# Side-chain swaps in a minibinder for serine/threonine-protein kinase B

Target, from Enterobacterales serine/threonine-protein kinase B (possibly a single domain): MRSANLANCLLDGADFKDALLMNANFLSSSLMNVDMRNARLSGAYFSGSNIEGSNFSGADFFDANFDKTNLKGANLNGTRIETASFTDAIYDKDTVWPVGFSPENKGARIVL

Starting binder, 68 residues: ESEMEILAAEVNYLMATKTGTRLDNKALKALLKFYELDDKVEKGEATEKDKKAWVKNAKEALAVIKAN

In silico complex, binder last:
């Protein structure tokens, strides 16, 4: 099965609502202020991308990779986030997390 | 079958080699629909209508990708 390759793309403001993005590659893409509500992101790679201000509410994050991702202002209130990787990701006070999730325990760092 | 293989190879090549590709929402939806239909074809679940849609969406996406 061929997975979507969207690496190194300029996708700010894009509409991915309800998208099927299993194993999609977003490596080093600009994804500021995108709509990812209810997207299926199992195994998706966001490493090195910028998702600042984006809305991922309702998304399925099973085994998704957000290592080294800019998560500032993003809404990450979705499902199965505990299985996702956040090593060296950055977030801020405006980032929304599911209740009970500790991004710092997964290697993310809060910035101001 | 060979048209679909050629289009799939071209999509994969351009997405792997171009950087800074900007996709408007229409082109993006065509590309995502192409990937969805490609999965159906791989599984043997695609109708002839699905295969025609696959080709159409690949061509729409490629037109924007190549214009960058």
């Amino acid at each position: 099965m061929r997975s979507a390759n969207l690496a190194n793309c300029l996708l700010d403001g894009a509409d991915f609502k309800d998208a099927l993005l299993m194993n999609a590659n977003f490596l080093s893409s600009s994804l500021m202020n995108v709509d990812m509500r209810n997207a299926r992101l199992s195994g998706a790679y966001f490493s090195g991308s910028n998702i600042e201000g984006s809305n991922f509410s309702g998304a399925d994050f099973f085994d998704a990779n957000f290592d080294k991702t800019n998560l500032k202002g993003a809404n990450l209130n979705g499902t199965r986030i505990e299985t996702a990787s956040f090593t060296d990701a950055i977030y801020d006070k405006d980032t929304v997390w599911p209740v009970g999730f500790s991004p710092e325990n997964k290697g993310a760092r809060i910035v101001l | 079958e060979s048209e679909m293989e050629i289009l799939a190879a071209e999509v994969n090549y351009l997405m792997a080699t171009k950087t800074g590709t900007r996709l408007d929402n229409k082109a993006l939806k065509a590309l995502l629909k192409f990937y969805e239909l490609d999965d159906k074809v791989e599984k043997g679940e695609a109708t002839e209508k699905d295969k025609k849609a696959w080709v159409k969406n690949a061509k729409e996406a490629l037109a924007v990708i190549k214009a960058n």

The site is a stretch of loops near the target's N-terminus. Binder loop 19–23 runs along target N8, L10 and L11, and M15 in helix 1 rests against target N5 and L6. The binder's helix 2 reaches from target D15 and F16 to target M1 and R2.

All structures and binding effects here are computed, and none is measured in a laboratory. Each round alters the template, meaning the best design so far. Residues belong to the binder unless marked as the target's.

## E1P

What does proline do at the binder's first position?

It is predicted to be helpful, and E1P enters the template. Neither residue holds a lasting contact with the target. Elsewhere, D39 gains a hydrogen bond to the backbone of target R2 and E42 stops packing against target M1, but nothing at the swapped position explains the result.

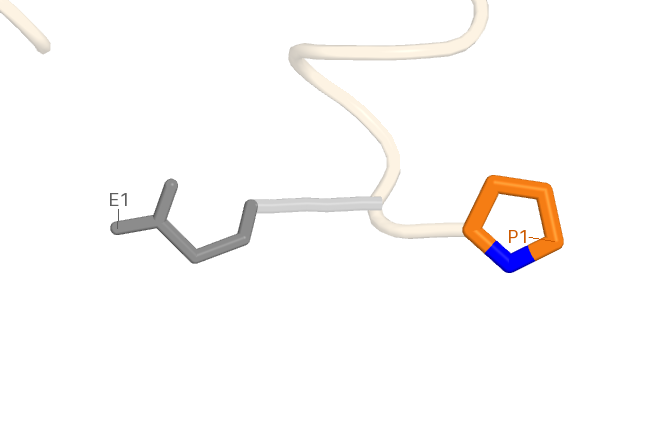
E1P, with the old binder overlaid on the new pose, the old side chain gray and the new orange; target residues, blue in other close-ups, are too distant to draw. Dashes in these pictures mark polar contacts in a single prediction; the text counts only contacts that most of the models share.

## L28Y/Y35T/E42S

How do these three helix 2 swaps fare together?

They bring a large predicted loss, and the template stands. In the template, L28 touches target L6 and F16, Y35 lies against target A4 and N5, and E42 forms a salt bridge with target R2. The variant cannot be placed reliably, and no single swap can be blamed.

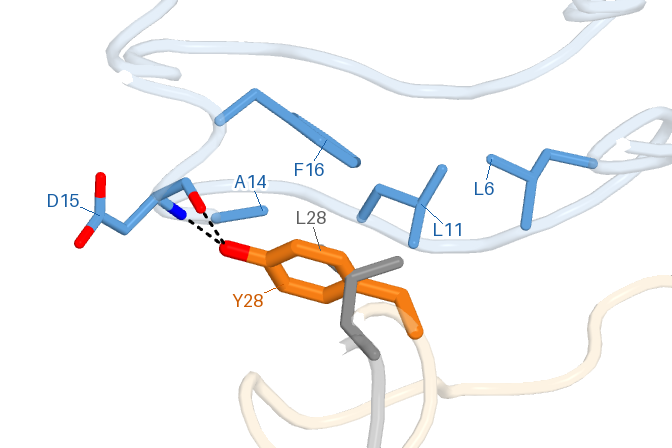
L28Y beside target L6, L11, A14, D15 and F16.

## M15W/L28V/D38G

What if one side chain grows while two shrink?

The variant is expected to be a much weaker binder and is dropped. W15 trades methionine's contact with target L6 for target N5 and C9. V28 keeps target F16 but loses target L6, and G38 gives up the salt bridge to target R2. These losses may outweigh the new contacts, though their shares cannot be separated.

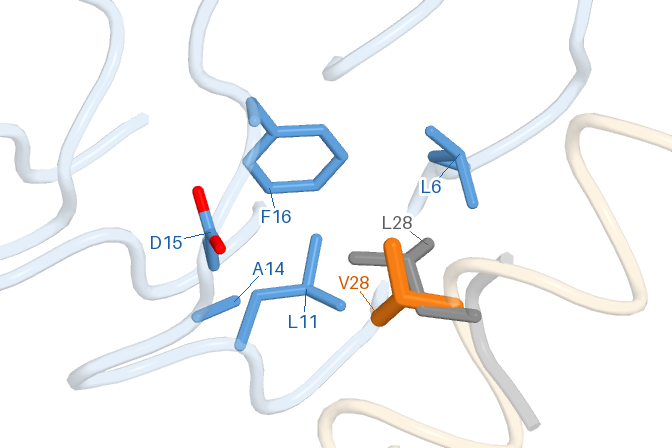
L28V with target L6, L11, A14, D15 and F16.

## Y35F

What follows from removing this tyrosine's hydroxyl?

The swap is predicted to be very harmful, so Y35 stays. Phenylalanine still meets target A4, but loses both the packing against target N5 and the hydrogen bond to its backbone. Loop contacts also shift, but the simplest inference is that the hydroxyl anchors the ring.

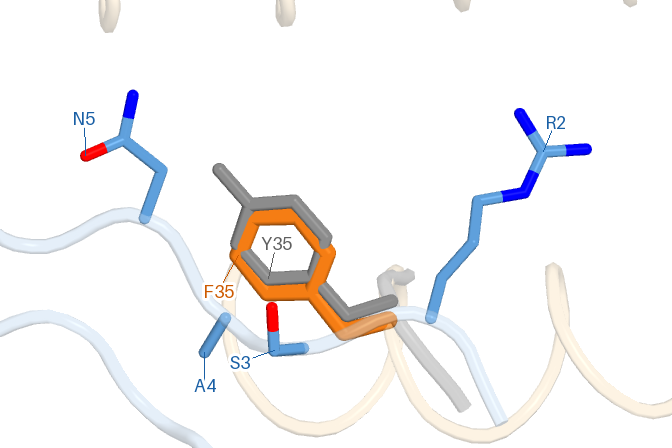
Y35F near target R2, S3, A4 and N5.

## E36R

How does reversing the charge at position 36 play out?

The result is a large predicted loss, and E36 remains. Glutamate has no persistent partner on the target, whereas arginine reaches target L20, and R22 gains a hydrogen bond to the backbone of target D12. These added contacts do not explain the loss. Possibly the negative charge matters on a helix that faces target R2.

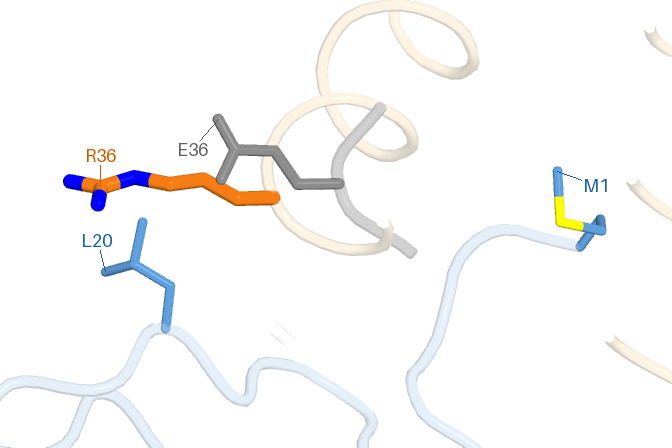
E36R with target M1 and L20.

## N12R

What happens with arginine at position 12 in helix 1?

It gives a large predicted gain and joins the template. Asparagine only grazes target R2, while arginine packs against it despite their shared positive charge. E42 also comes to rest against target R2, although D38 loses its packing there and L28 leaves target L6. The flat ends of arginines can stack, and nearby acidic residues may offset the repulsion.

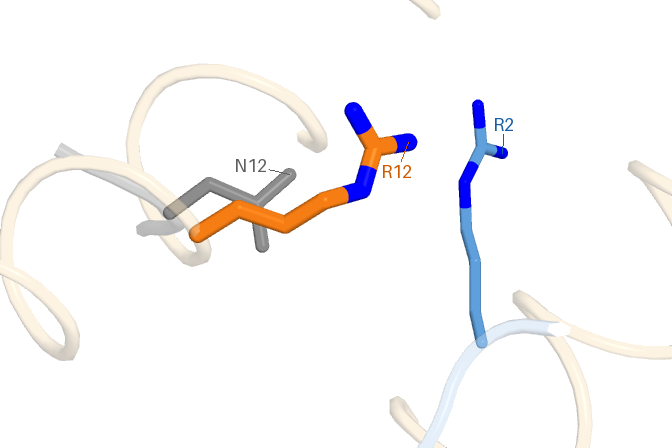
N12R next to target R2.

## T21I

Does it matter if this loop threonine becomes isoleucine?

The swap is predicted to be harmless but offers no clear gain, so the template keeps T21. Both residues form a backbone-to-backbone hydrogen bond with target L10, which needs no side-chain hydroxyl.

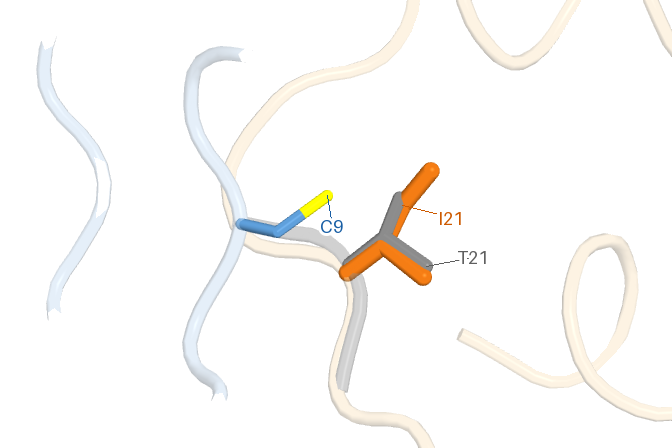
T21I beside target C9.

## E60M

What does methionine do in place of a helix 3 glutamate?

Predicted binding is about the same, and the template is unchanged. Neither side chain engages the target steadily, which probably explains the indifference.

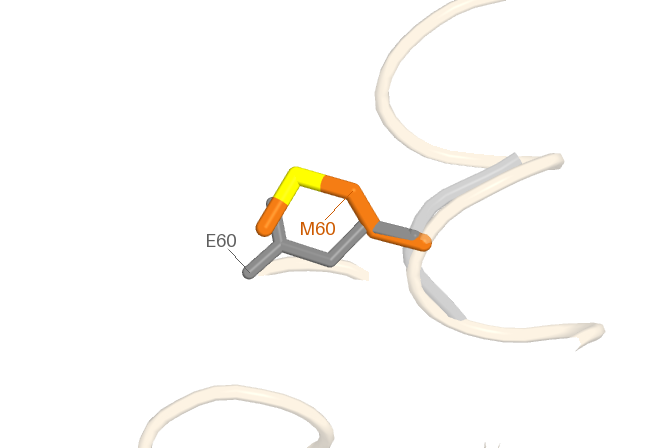
E60M, with no target residue near enough to show.

## M15H/T19Y/G20L

What comes of changing helix 1 and the adjoining loop together?

The combination is predicted to be very harmful and is set aside. In the template, M15 touches target L6, T19 rests on target N8, and G20 pairs its backbone with that same asparagine. The variant has no dependable pose. Leucine may disfavor a bend that glycine allows, but that swap is not tested alone.

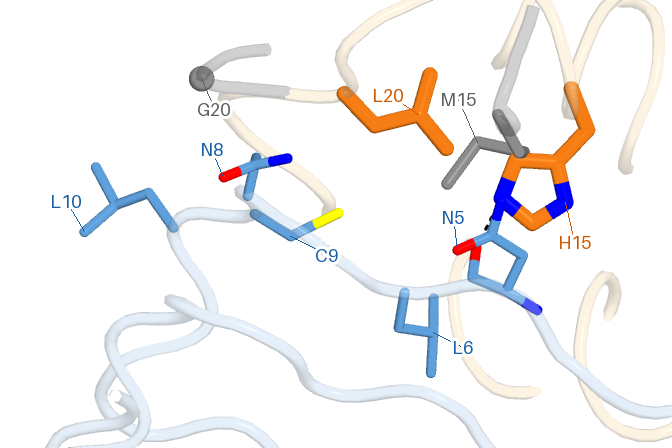
M15H and G20L among target N5, L6, N8, C9 and L10.

## D38Y

How does an aromatic ring compare with aspartate here?

The tyrosine variant is expected to be a much weaker binder, so D38 stays. The ring lies against target R2 but cannot replace the salt bridge, and both R12 and D39 lose their packing on that arginine. Charge pairing seems to matter more here than bulk.

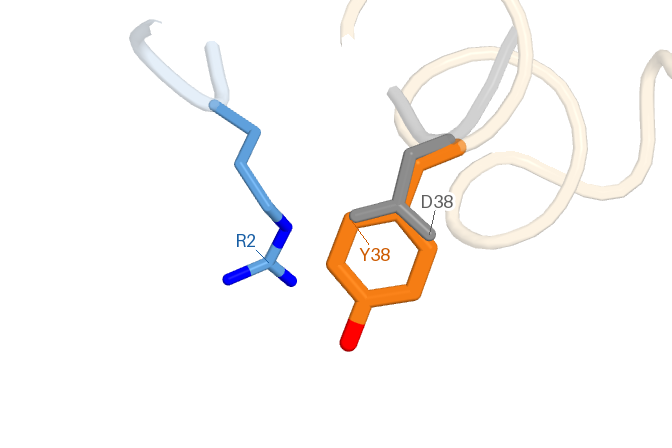
D38Y alongside target R2.

## R22K

What if the loop's arginine becomes lysine?

This is predicted to be harmless, with too little change to alter the template. Both side chains lean on target L10, plausibly through the hydrocarbon stems they have in common.

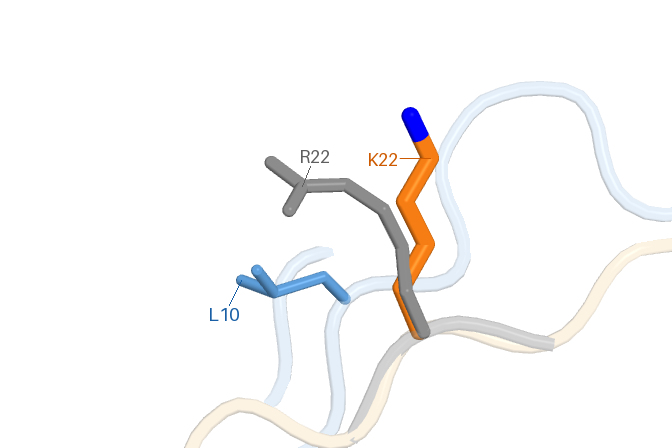
R22K with target L10.

## N25F

What does phenylalanine do near the start of helix 2?

It causes a large predicted loss, and N25 is retained. Asparagine sits against target D15 and hydrogen-bonds to its backbone. A bulky, nonpolar ring cannot supply that bond, a plausible cause, although the variant's placement is too uncertain to show its contacts.

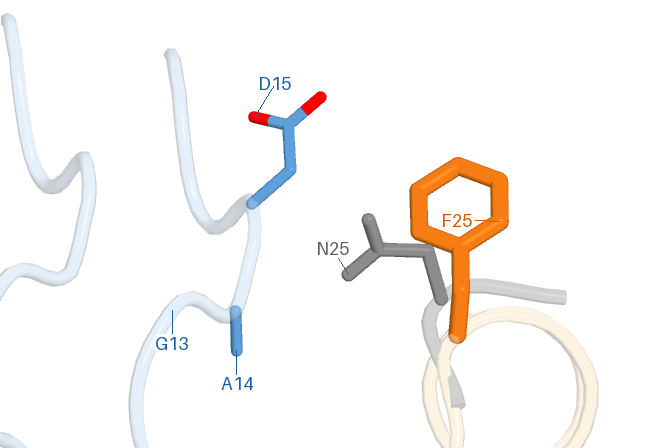
N25F near target G13, A14 and D15.

## N25S/L28K/L32M

How do three swaps along one face of helix 2 turn out?

Together they are predicted to be very harmful, and none is kept. In the template, N25 holds the backbone of target D15, while L28 and L32 cover target F16. No trustworthy pose emerges for the variant. A charged lysine may suit that hydrophobic patch poorly, but the other swaps could also contribute.

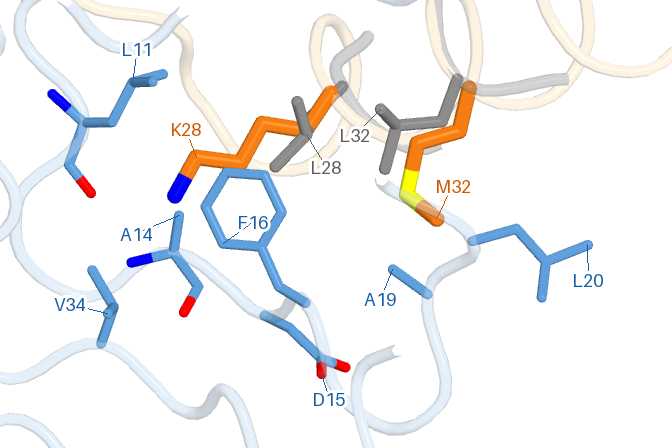
L28K and L32M, overlaid on the template's pose, with target L11, A14, D15, F16, A19, L20 and V34.

## T21Y/L31V/Y35K

What about a tyrosine in the loop, combined with valine and lysine in helix 2?

The predicted loss is large, and the template stands. Beforehand, T21 pairs with the backbone of target L10, L31 brushes target L6, and Y35 spans target S3, A4 and N5. The new contacts cannot be assigned with confidence. Losing Y35 is a reasonable suspect given Y35F, though this round does not isolate it.

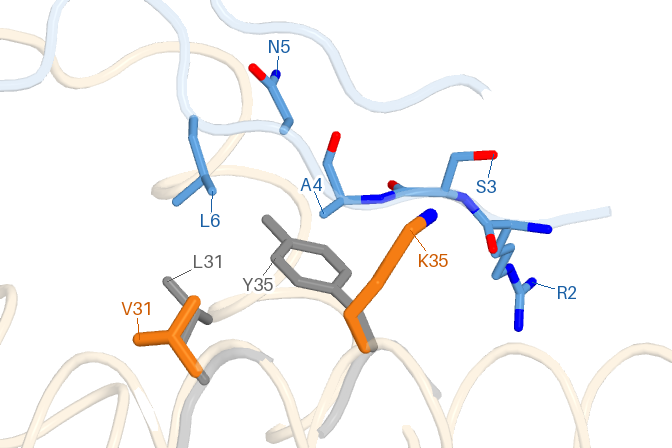
Y35K and L31V, superimposed on the template's pose, with target R2, S3, A4, N5 and L6.

## L23Y

What changes when the loop's leucine becomes tyrosine?

The design is expected to be a much weaker binder, so L23 remains. Tyrosine keeps leucine's contact with target L11, adds target C9 and makes a backbone hydrogen bond with target L10. Elsewhere, L31 gains packing on target L6 and D39 loses it on target R2. The contacts give no clear explanation, though the larger, more polar side chain may fit less comfortably.

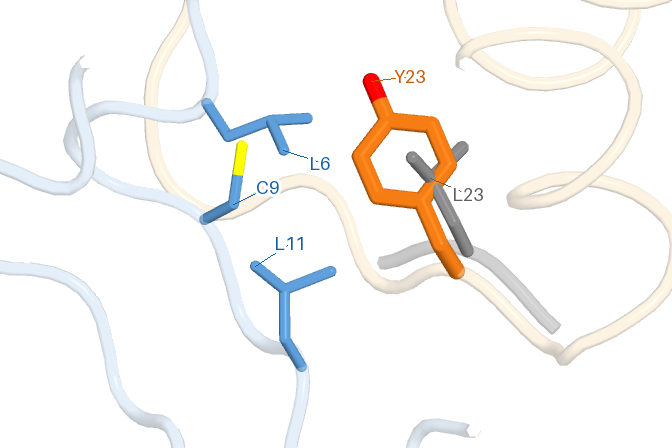
L23Y beside target L6, C9 and L11.

## T21I/W54L/N68Q

How does T21I fare alongside swaps in helix 3 and at the C-terminus?

The trio is predicted to be helpful, and all three enter the template. I21 preserves the backbone bond to target L10, while positions 54 and 68 have no stable target contact before or after. T21I alone makes little difference, so the other swaps or the combination presumably matter, in a way the contacts do not reveal.

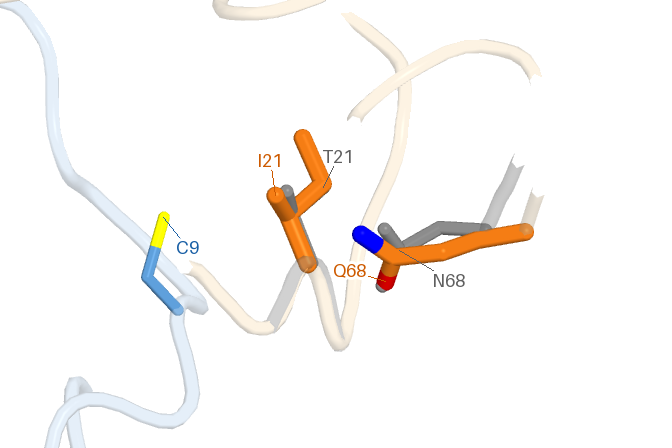
T21I and N68Q, with target C9.

## E1P/N12R/T21I/W54L/N68Q

The best design overall carries these five swaps and is expected to be a much stronger binder than the start, with a confidently modelled interface.

Its sequence: PSEMEILAAEVRYLMATKTGIRLDNKALKALLKFYELDDKVEKGEATEKDKKALVKNAKEALAVIKAQ

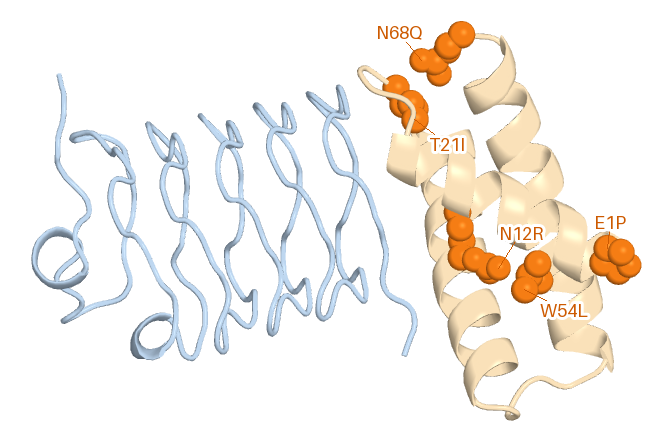
The whole final complex, with the target pale blue, the binder pale orange and side chains that differ from the start as orange spheres.

## What this target wants

Around target R2, the predictions favor arginine at binder position 12 and aspartate at 38 for the salt bridge, with D39 and E42 packed alongside. They favor tyrosine at 35 and asparagine at 25, which hydrogen-bond to the backbone at target N5 and D15, respectively. Leucines at 28 and 32 cover target F16, although these are only changed in combination with other swaps.

The loop holds target N8 and L10 through the backbone at positions 20 and 21. It accepts threonine or isoleucine at 21 and arginine or lysine at 22, and prefers leucine to tyrosine at 23, against target L11.

The predictions argue against removing the Y35 hydroxyl, putting arginine at 36, or introducing the aromatic rings tried at 23, 25 and 38. Extra contacts alone are a poor guide to predicted binding at this site.